# Editing a minibinder against a bacterial YlxP-like protein

Target, YlxP-like protein: MVVALLTVEILVPGSASLKEKRGVVKRIKDRSRNKFNISVAEVDFQDKWQRAKLAFALVGSDHKNAETTMQKLFQMLDSDYGFEIVNFNFEFL

Starting binder: MSIEEAYEEAAEAYNKVAEAEMKIKEEGESEELKFEYMLAIAEYLQKLGVYQDLIDEEEEEEEEENQ

The predicted pose of the binder on its target:
Amino acid sequence: MVVALLTVEILVPGSASLKEKRGVVKRIKDRSRNKFNISVAEVDFQDKWQRAKLAFALVGSDHKNAETTMQKLFQMLDSDYGFEIVNFNFEFL
Amino acid sequence: MSIEEAYEEAAEAYNKVAEAEMKIKEEGESEELKFEYMLAIAEYLQKLGVYQDLIDEEEEEEEEENQ
């Protein structure tokens, strides 16, 4: 059994309100859960207009599949031009 | 599920993360304890995500009623 964790810090440069930032975050969470079998939540910077930290987790039986899933998830996030990734970390056990 | 119930479940899951972290601090890091810690984090994220979804839904409903 494998647990994988991806944490991502993003900037939303065009956001002019907390509501706008949370809309971007909601889209990220919805899209991520629709495409991948993962859990996700916003874990820091909840009160910042242009900043958020998201954490994604999965529990699986295959290390290669978990690694592939998290890499595909990261690629999907990194290709979205609605926000910028400024920091990230992968952890697998 | 109600917002209060979702909050309580997330809080309980967070306490398990804190307990797992304290075990590592007291006993030293091992593969078993680190695995327990990361599994607790995964469960916490699932519960926290449900809570945040319900909060977001309530805010959207209030905005629709006030327009």
């Amino acid at each position: 059994m494998v647990v994988a964790l991806l944490t991502v810090e993003i900037l939303v440069p065009g956001s002019a309100s907390l509501k706008e930032k949370r809309g971007v975050v909601k889209r990220i969470k919805d899209r991520s859960r629709n495409k991948f079998n993962i859990s996700v939540a916003e874990v820091d910077f909840q009160d910042k207009w242009q900043r958020a930290k998201l954490a994604f987790a999965l529990v699986g039986s295959d290390h290669k599949n978990a690694e592939t899933t998290m890499q595909k998830l990261f690629q999907m996030l990194d290709s979205d031009y609605g926000f910028e990734i400024v920091n990230f970390n992968f952890e697998f056990l | 599920m109600s917002i209060e119930e979702a909050y309580e479940e997330a809080a309980e899951a967070y306490n398990k993360v804190a307990e797992a972290e304290m075990k590592i601090k007291e006993e030293g890091e091992s593969e078993e304890l680190k695995f327990e810690y990361m599994l607790a984090i995964a469960e916490y994220l699932q519960k926290l995500g449900v809570y945040q979804d319900l909060i977001d839904e309530e805010e959207e409903e209030e905005e629709e009623e006030n327009q």

All structures and binding outcomes here are computed predictions, not measurements.

## The target's strands and their charged border

Problem: The starting binder is the first template, the design being edited. Its Leu39 rests on target Val3 and Val59, Gln46 grazes target Ser39, and Glu63 forms a salt bridge with target Lys19. What do L39K, Q46V and E63P do?

Solution: Computed binding goes down sharply, and the template stays. Lys39 only brushes target Met1 and Val3, Val46 grazes Ser39, and Pro63 loses the bridge. A charge on a nonpolar patch and a proline in a helix could each be responsible.

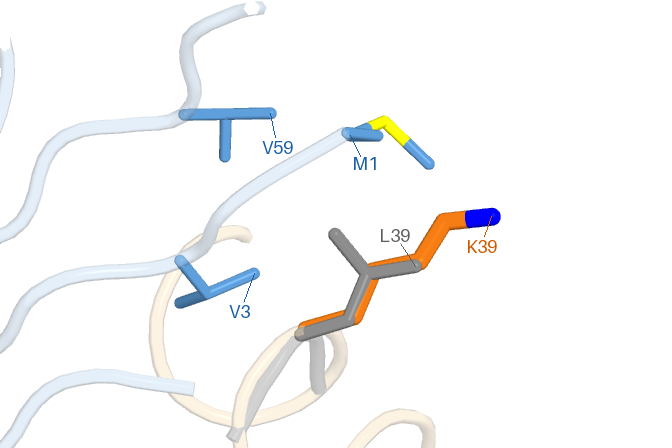
L39K, with the old side chain gray, the new one orange, and target Met1, Val3 and Val59 blue. Each close-up shows one of several predicted models, with close polar atoms joined by dashes; the text goes by what most predictions agree on, which may be fewer bonds.

Problem: Ala18, on the binder's first helix, has no lasting target contact. What follows from A18V?

Solution: The prediction holds level, so the edit is dropped. Val18 also makes no contact, which probably explains the tie.

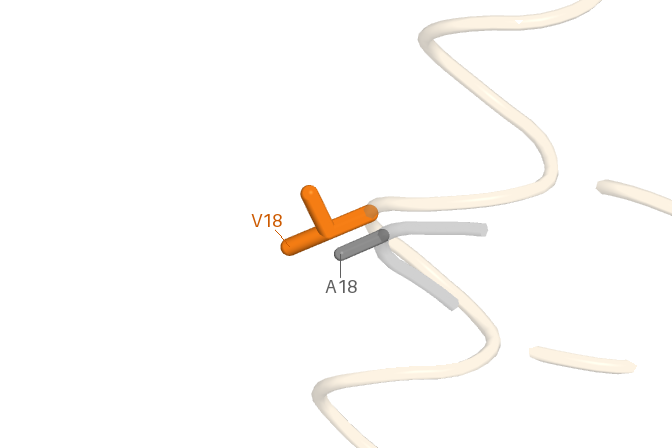
A18V, with no target residue nearby.

Problem: E63D shortens the binder acid paired with target Lys19. Does length matter here?

Solution: Computed binding hardly moves. Asp63 gives up packing against Lys19 but keeps the salt bridge, so the shorter acid seems sufficient.

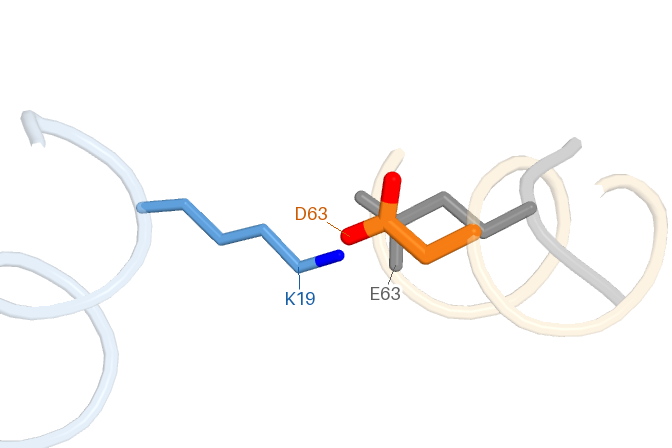
E63D beside target Lys19.

Problem: Binder Gln52 lies against target Ala41 and Glu42, hydrogen bonding to Lys29 and the Glu42 backbone. How does Q52R fare?

Solution: It comes out far behind in the prediction, with no reliable bound arrangement. Arginine is longer and its side chain cannot accept hydrogen bonds, so it probably suits the positive Lys29 poorly.

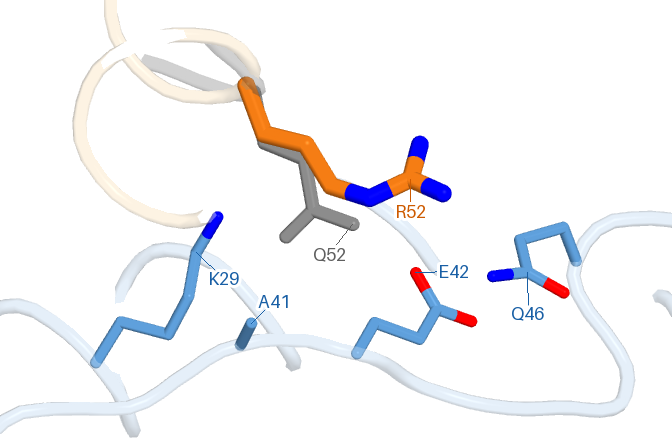
Q52R with target Lys29, Ala41, Glu42 and Gln46.

Problem: Leu45, midway along the binder's second helix, touches target Ala55. What does L45I change?

Solution: Computed binding goes up, and this design becomes the template. Ile45 reaches target Ser39, Val40 and Ala57 as well as Ala55, while binder Met38 gains target Leu5. Isoleucine is the same size as leucine but branches nearer the backbone, a shape that apparently fits these small strand residues better.

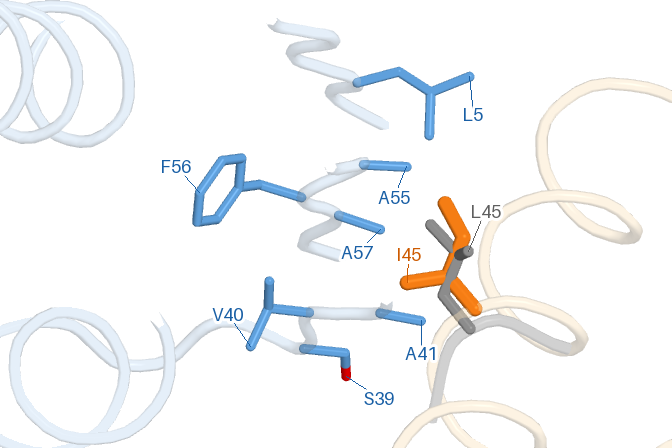
L45I among target residues including Ser39, Val40, Ala55 and Ala57.

Problem: Binder Leu39 covers target Val3 and Val59, Ala42 skims those two plus Leu5 and Ala57, and Glu63 pairs with target Lys19. What comes of L39I, A42L and E63D?

Solution: The design falls behind in the prediction. Leu42 meets target Val3, Ala57 and Leu58, and Asp63 keeps its bridge, but Ile39 loses Val59, and binder Phe35 and Met38 shed contacts. Extra bulk at 42 may lift the helix, though L39I could also be the cause.

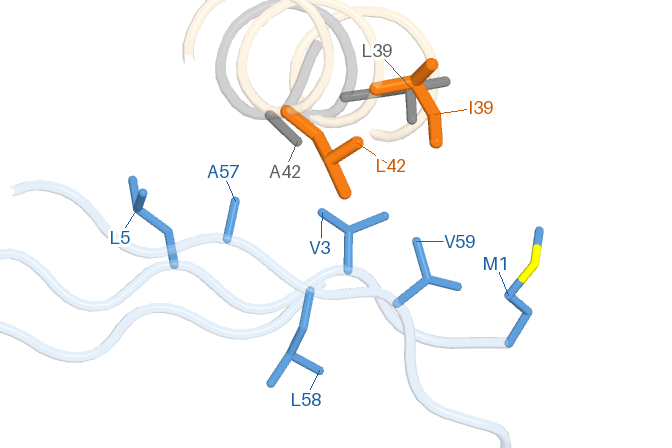
A42L and L39I near target Val3, Ala57, Leu58 and Val59.

## The two ends of the binding helix and the Ser39 site

Problem: Binder Phe35 sits on target Met1, Val3 and Leu93. What happens with F35L?

Solution: Computed binding is about the same, and the template keeps Phe35. Leu35 touches all three only lightly, while binder Leu39 picks up Met1, perhaps compensating.

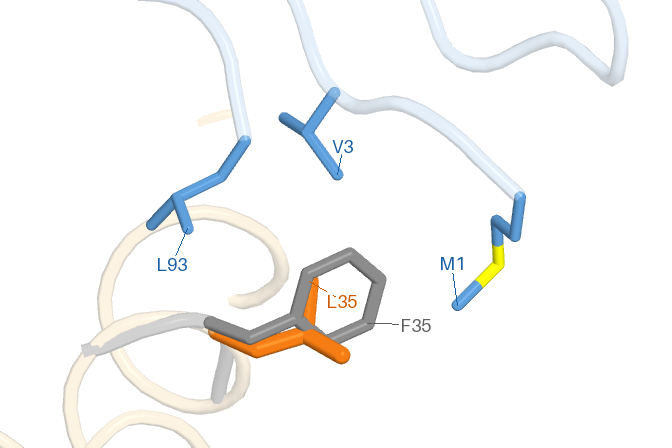
F35L facing target Met1, Val3 and Leu93.

Problem: Binder Glu60 just reaches target Lys26. How does E60D compare?

Solution: The two designs tie in the prediction, although Asp60 and binder Glu63 both form salt bridges with target Arg22. Such pairs may add little where water competes for the charges.

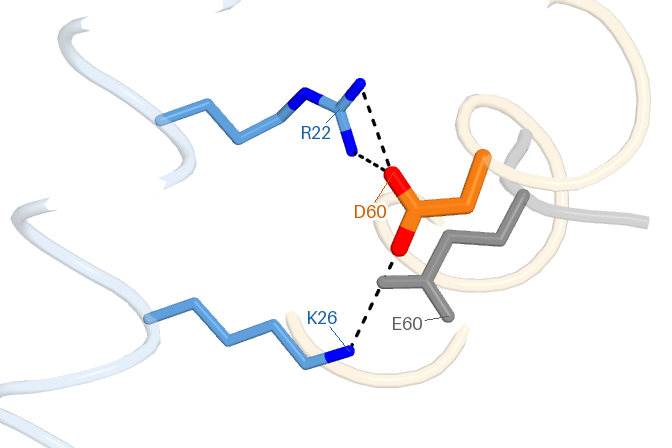
E60D with target Arg22 and Lys26.

Problem: Binder Gln46 now leans on target Ser39, Glu59 grazes target Arg22, and Glu61 has no steady partner. What do Q46H, E59L and E61A bring?

Solution: This design comes out ahead in the prediction, and all three edits enter the template. His46 adds a hydrogen bond to Ser39, Leu59 lies against Arg22, and binder Glu63 moves its bridge from target Lys19 to Arg22. The hydrogen bond and leucine's cover of the arginine stem are both plausible contributors, but neither is tested alone.

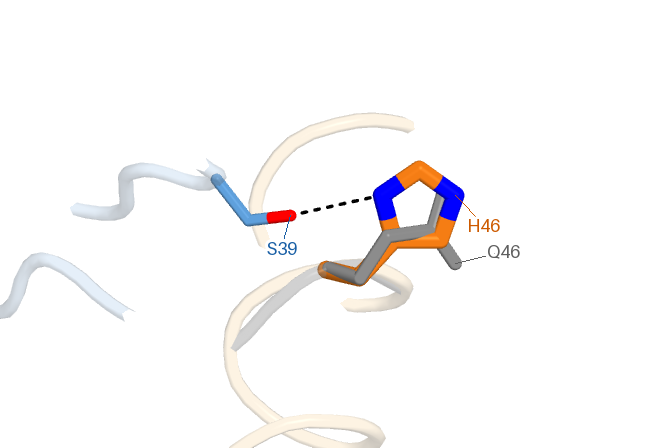
Q46H beside target Ser39.

Problem: Binder Leu39 contacts target Val3 and Val59, Ile45 sits in the patch around target Ala55, and Glu63 meets target Lys19 and Arg22. What results from L39R, I45V and E63K?

Solution: Computed binding goes down. Val45 keeps the same partners, but Arg39 makes only glancing contacts, and Lys63 puts a positive charge near Lys19. Lost packing and repulsion are likely causes, though the smaller valine may also cost something.

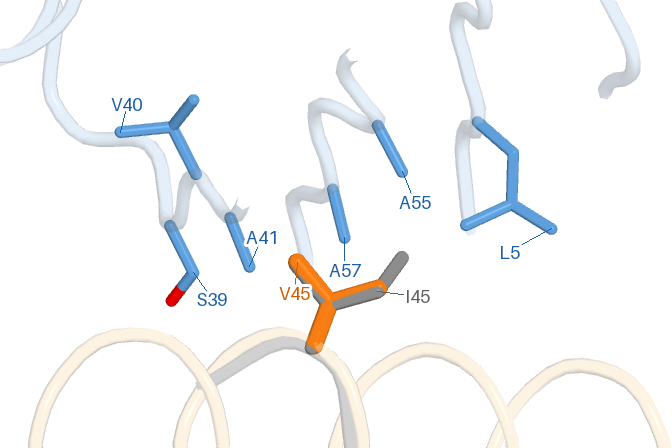
I45V among target residues including Ser39, Val40, Ala55 and Ala57.

## The target's terminal patch and the binder's outer positions

Problem: Binder Ser2 and Leu33 lack steady target contacts, while Phe35 covers target Met1, Val3 and Leu93. Where do S2T, L33N and F35L leave the design?

Solution: It is level with the template in the prediction. Thr2 and Asn33 stay off the target, Leu35 retains Met1 and Leu93, and binder Lys34 bridges to target Glu91. The small shifts may cancel.

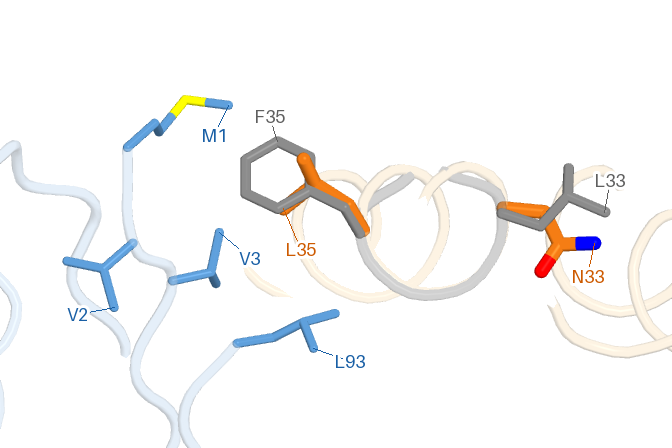
F35L and L33N, with target Met1, Val2, Val3 and Leu93.

Problem: What does F35L do alone in this template, where binder Phe35 still touches target Met1, Val3 and Leu93?

Solution: There is no real change in computed binding. Leu35 holds only Met1, which binder Leu39 now also reaches. The aromatic ring appears dispensable.

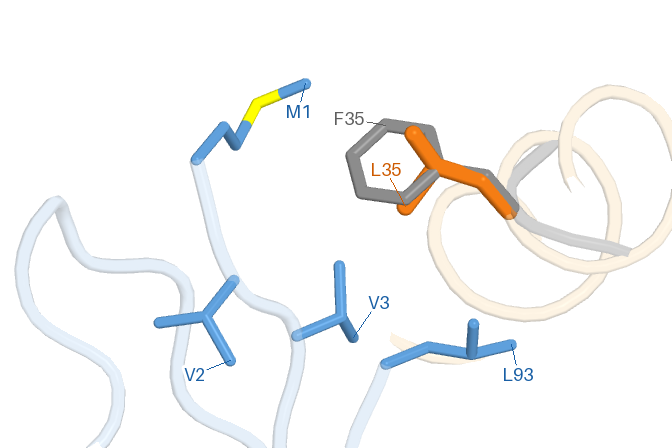
F35L near target Met1, Val2, Val3 and Leu93.

Problem: E9Q and Y37L alter binder residues without target partners, and F35L replaces the ring on that same terminal patch. What is their joint effect?

Solution: The prediction is essentially unchanged. Gln9 and Leu37 gain no partners, Leu35 rests on target Leu93, and binder Leu39 adds target Met1. Leucine's varying contacts at 35 suggest a loose, tolerant site.

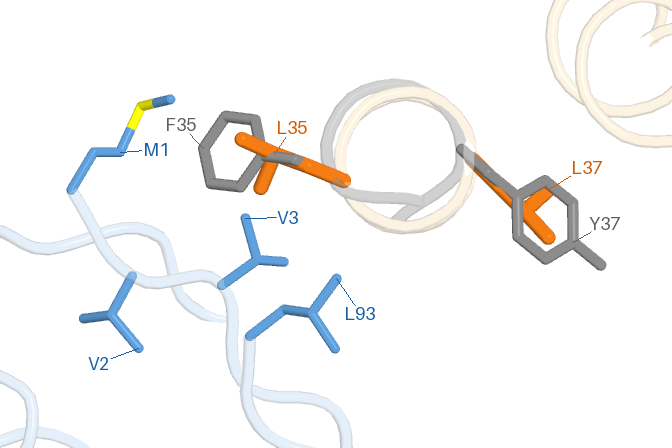
F35L and Y37L, with target Met1, Val2, Val3 and Leu93.

Problem: Binder Asn15 and Lys23, in the first helix, and Glu65, late in the second, make no lasting target contact. What about N15G, K23R and E65Q?

Solution: Computed binding stays put, probably because the replacements do not engage the target either.

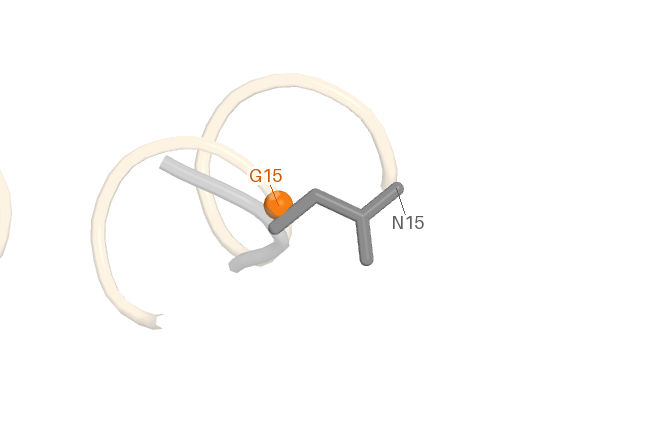
N15G, with no target residue in range.

## The middle of the binding helix and its surroundings

Problem: Binder Ile45 nestles against target Ser39, Val40, Ala55 and Ala57. How does the design respond to I45R?

Solution: Computed binding goes down steeply, and the binder can no longer be placed with confidence. This largely nonpolar patch probably offers neither room for arginine nor a partner for its charge.

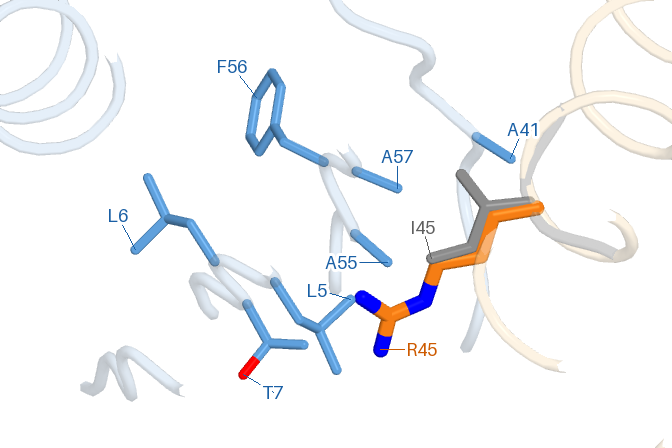
I45R overlaid on the template's pose, near target Leu5, Ala41, Ala55 and Ala57.

Problem: S2T, Y37L and E65Q change binder residues that have no stable hold on the target. Does the prediction shift?

Solution: It remains about even. The new side chains find no target partners, which likely accounts for the result.

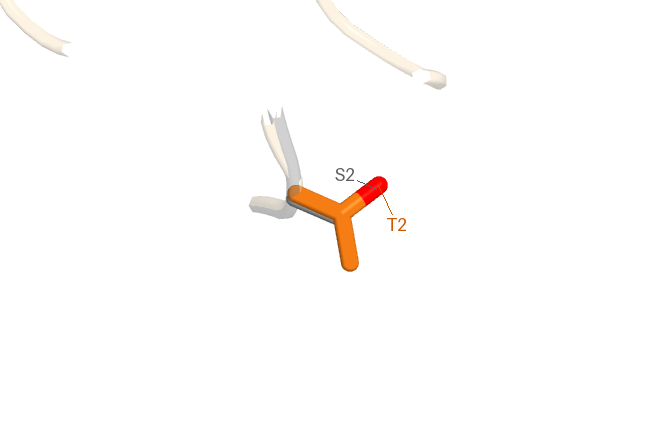
S2T, with no target residue close enough to show.

Problem: Binder Met38 spans target Val3, Leu5, Glu91, Phe92 and Leu93. Binder Gln52 hydrogen bonds to target Lys29 and Glu42, and Leu59 lies on target Arg22. What do M38K, Q52W and L59D do?

Solution: The design lands far behind in the prediction. Lys38 bridges to Glu91 and bonds to the Phe92 backbone but loses Leu5. Trp52 trades both hydrogen bonds for contact with target Gln46, and Asp59 bridges to Arg22. New salt bridges apparently cannot replace the lost packing and hydrogen bonds, though no one edit can be blamed.

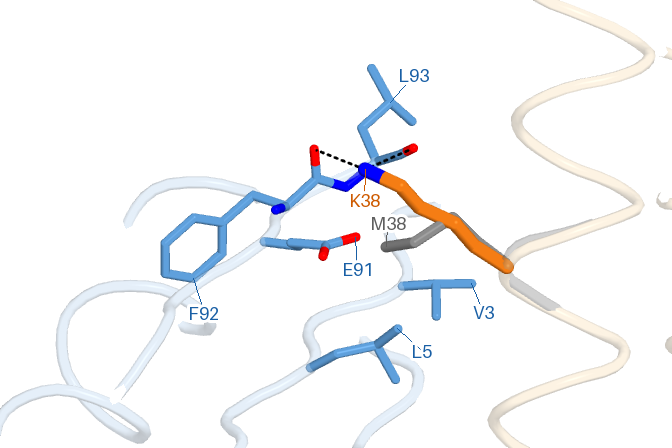
M38K with target Val3, Leu5, Glu91, Phe92 and Leu93.

Problem: Binder Ser2 and Asn15 are off the interface, while Gln52 bonds to target Lys29 and the Glu42 backbone. How do S2T, N15S and Q52D perform?

Solution: They come out behind in the prediction. Asp52 keeps the backbone bond but loses Lys29 and the packing on target Ala41 and Glu42. Its shorter reach is the likeliest cause, since other designs edited at 2 or 15 hold level.

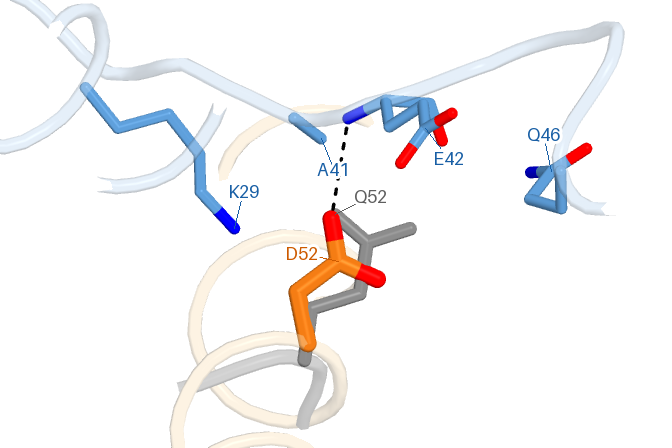
Q52D with target Lys29, Ala41, Glu42 and Gln46.

Problem: Binder Glu31 and Glu36 have no steady target contact, and Phe35 touches target Met1, Val3 and Leu93. What is the effect of E31Y, F35L and E36G?

Solution: Computed binding goes up, making this the template. Tyr31 and Leu35 both settle on Leu93, and Gly36 makes no contact. Binder Lys34 bridges to target Glu91, and binder Leu39 gains Met1. Since F35L alone is neutral, tyrosine's added cover of Leu93 is a plausible explanation, but it cannot be separated from E36G or a combined effect.

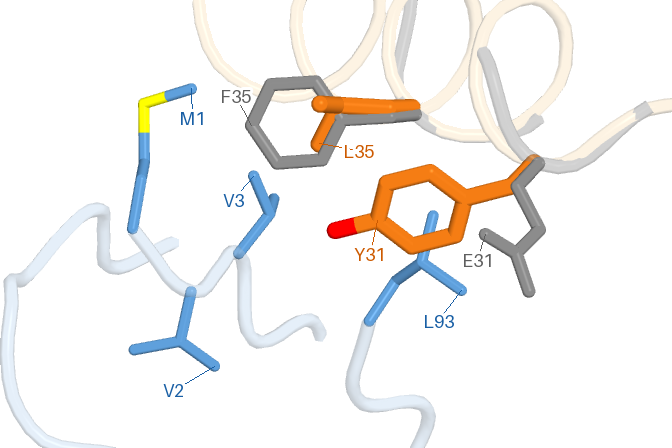
F35L and E31Y beside target Met1, Val2, Val3 and Leu93.

## The whole interface

The best design carries E31Y, F35L, E36G, L45I, Q46H, E59L and E61A, and comes out far ahead of the start in the prediction.

Final binder: MSIEEAYEEAAEAYNKVAEAEMKIKEEGESYELKLGYMLAIAEYIHKLGVYQDLIDEELEAEEEENQ

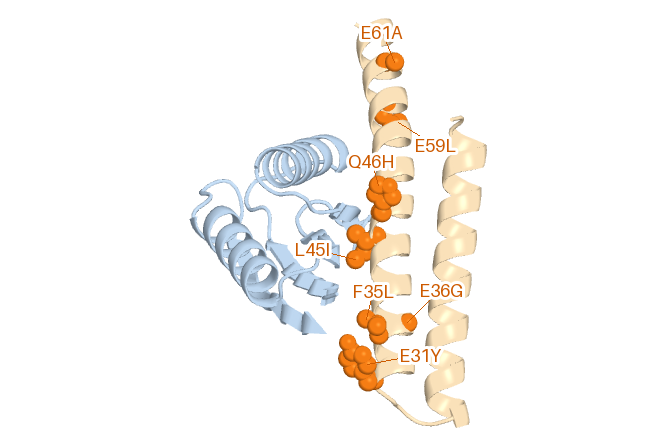
The final complex, with the target pale blue, the binder pale orange and the changed side chains as orange spheres.

The predictions favor a helix that lays a nonpolar stripe across the target's strands, using binder Met38, Leu39, Ile41, Ile45 and Leu48. Isoleucine at 45 has the clearest support. Near target Leu93, either phenylalanine or leucine serves at binder position 35, and tyrosine at 31 may extend the stripe.

Among polar contacts, they favor glutamine at binder position 52, which reaches both target Lys29 and the Glu42 backbone. Binder His46 on target Ser39 and Leu59 on target Arg22 are supported as part of a group. Binder Lys34, Asp53 and Glu63 complement the target's charges, although extra salt bridges do not reliably help.

The predictions argue against arginine at binder positions 45 and 52. Less directly, from combined edits, they discourage positive charges at 38, 39 and 63, proline at 63, added bulk at 42, and aspartate or tryptophan at 52.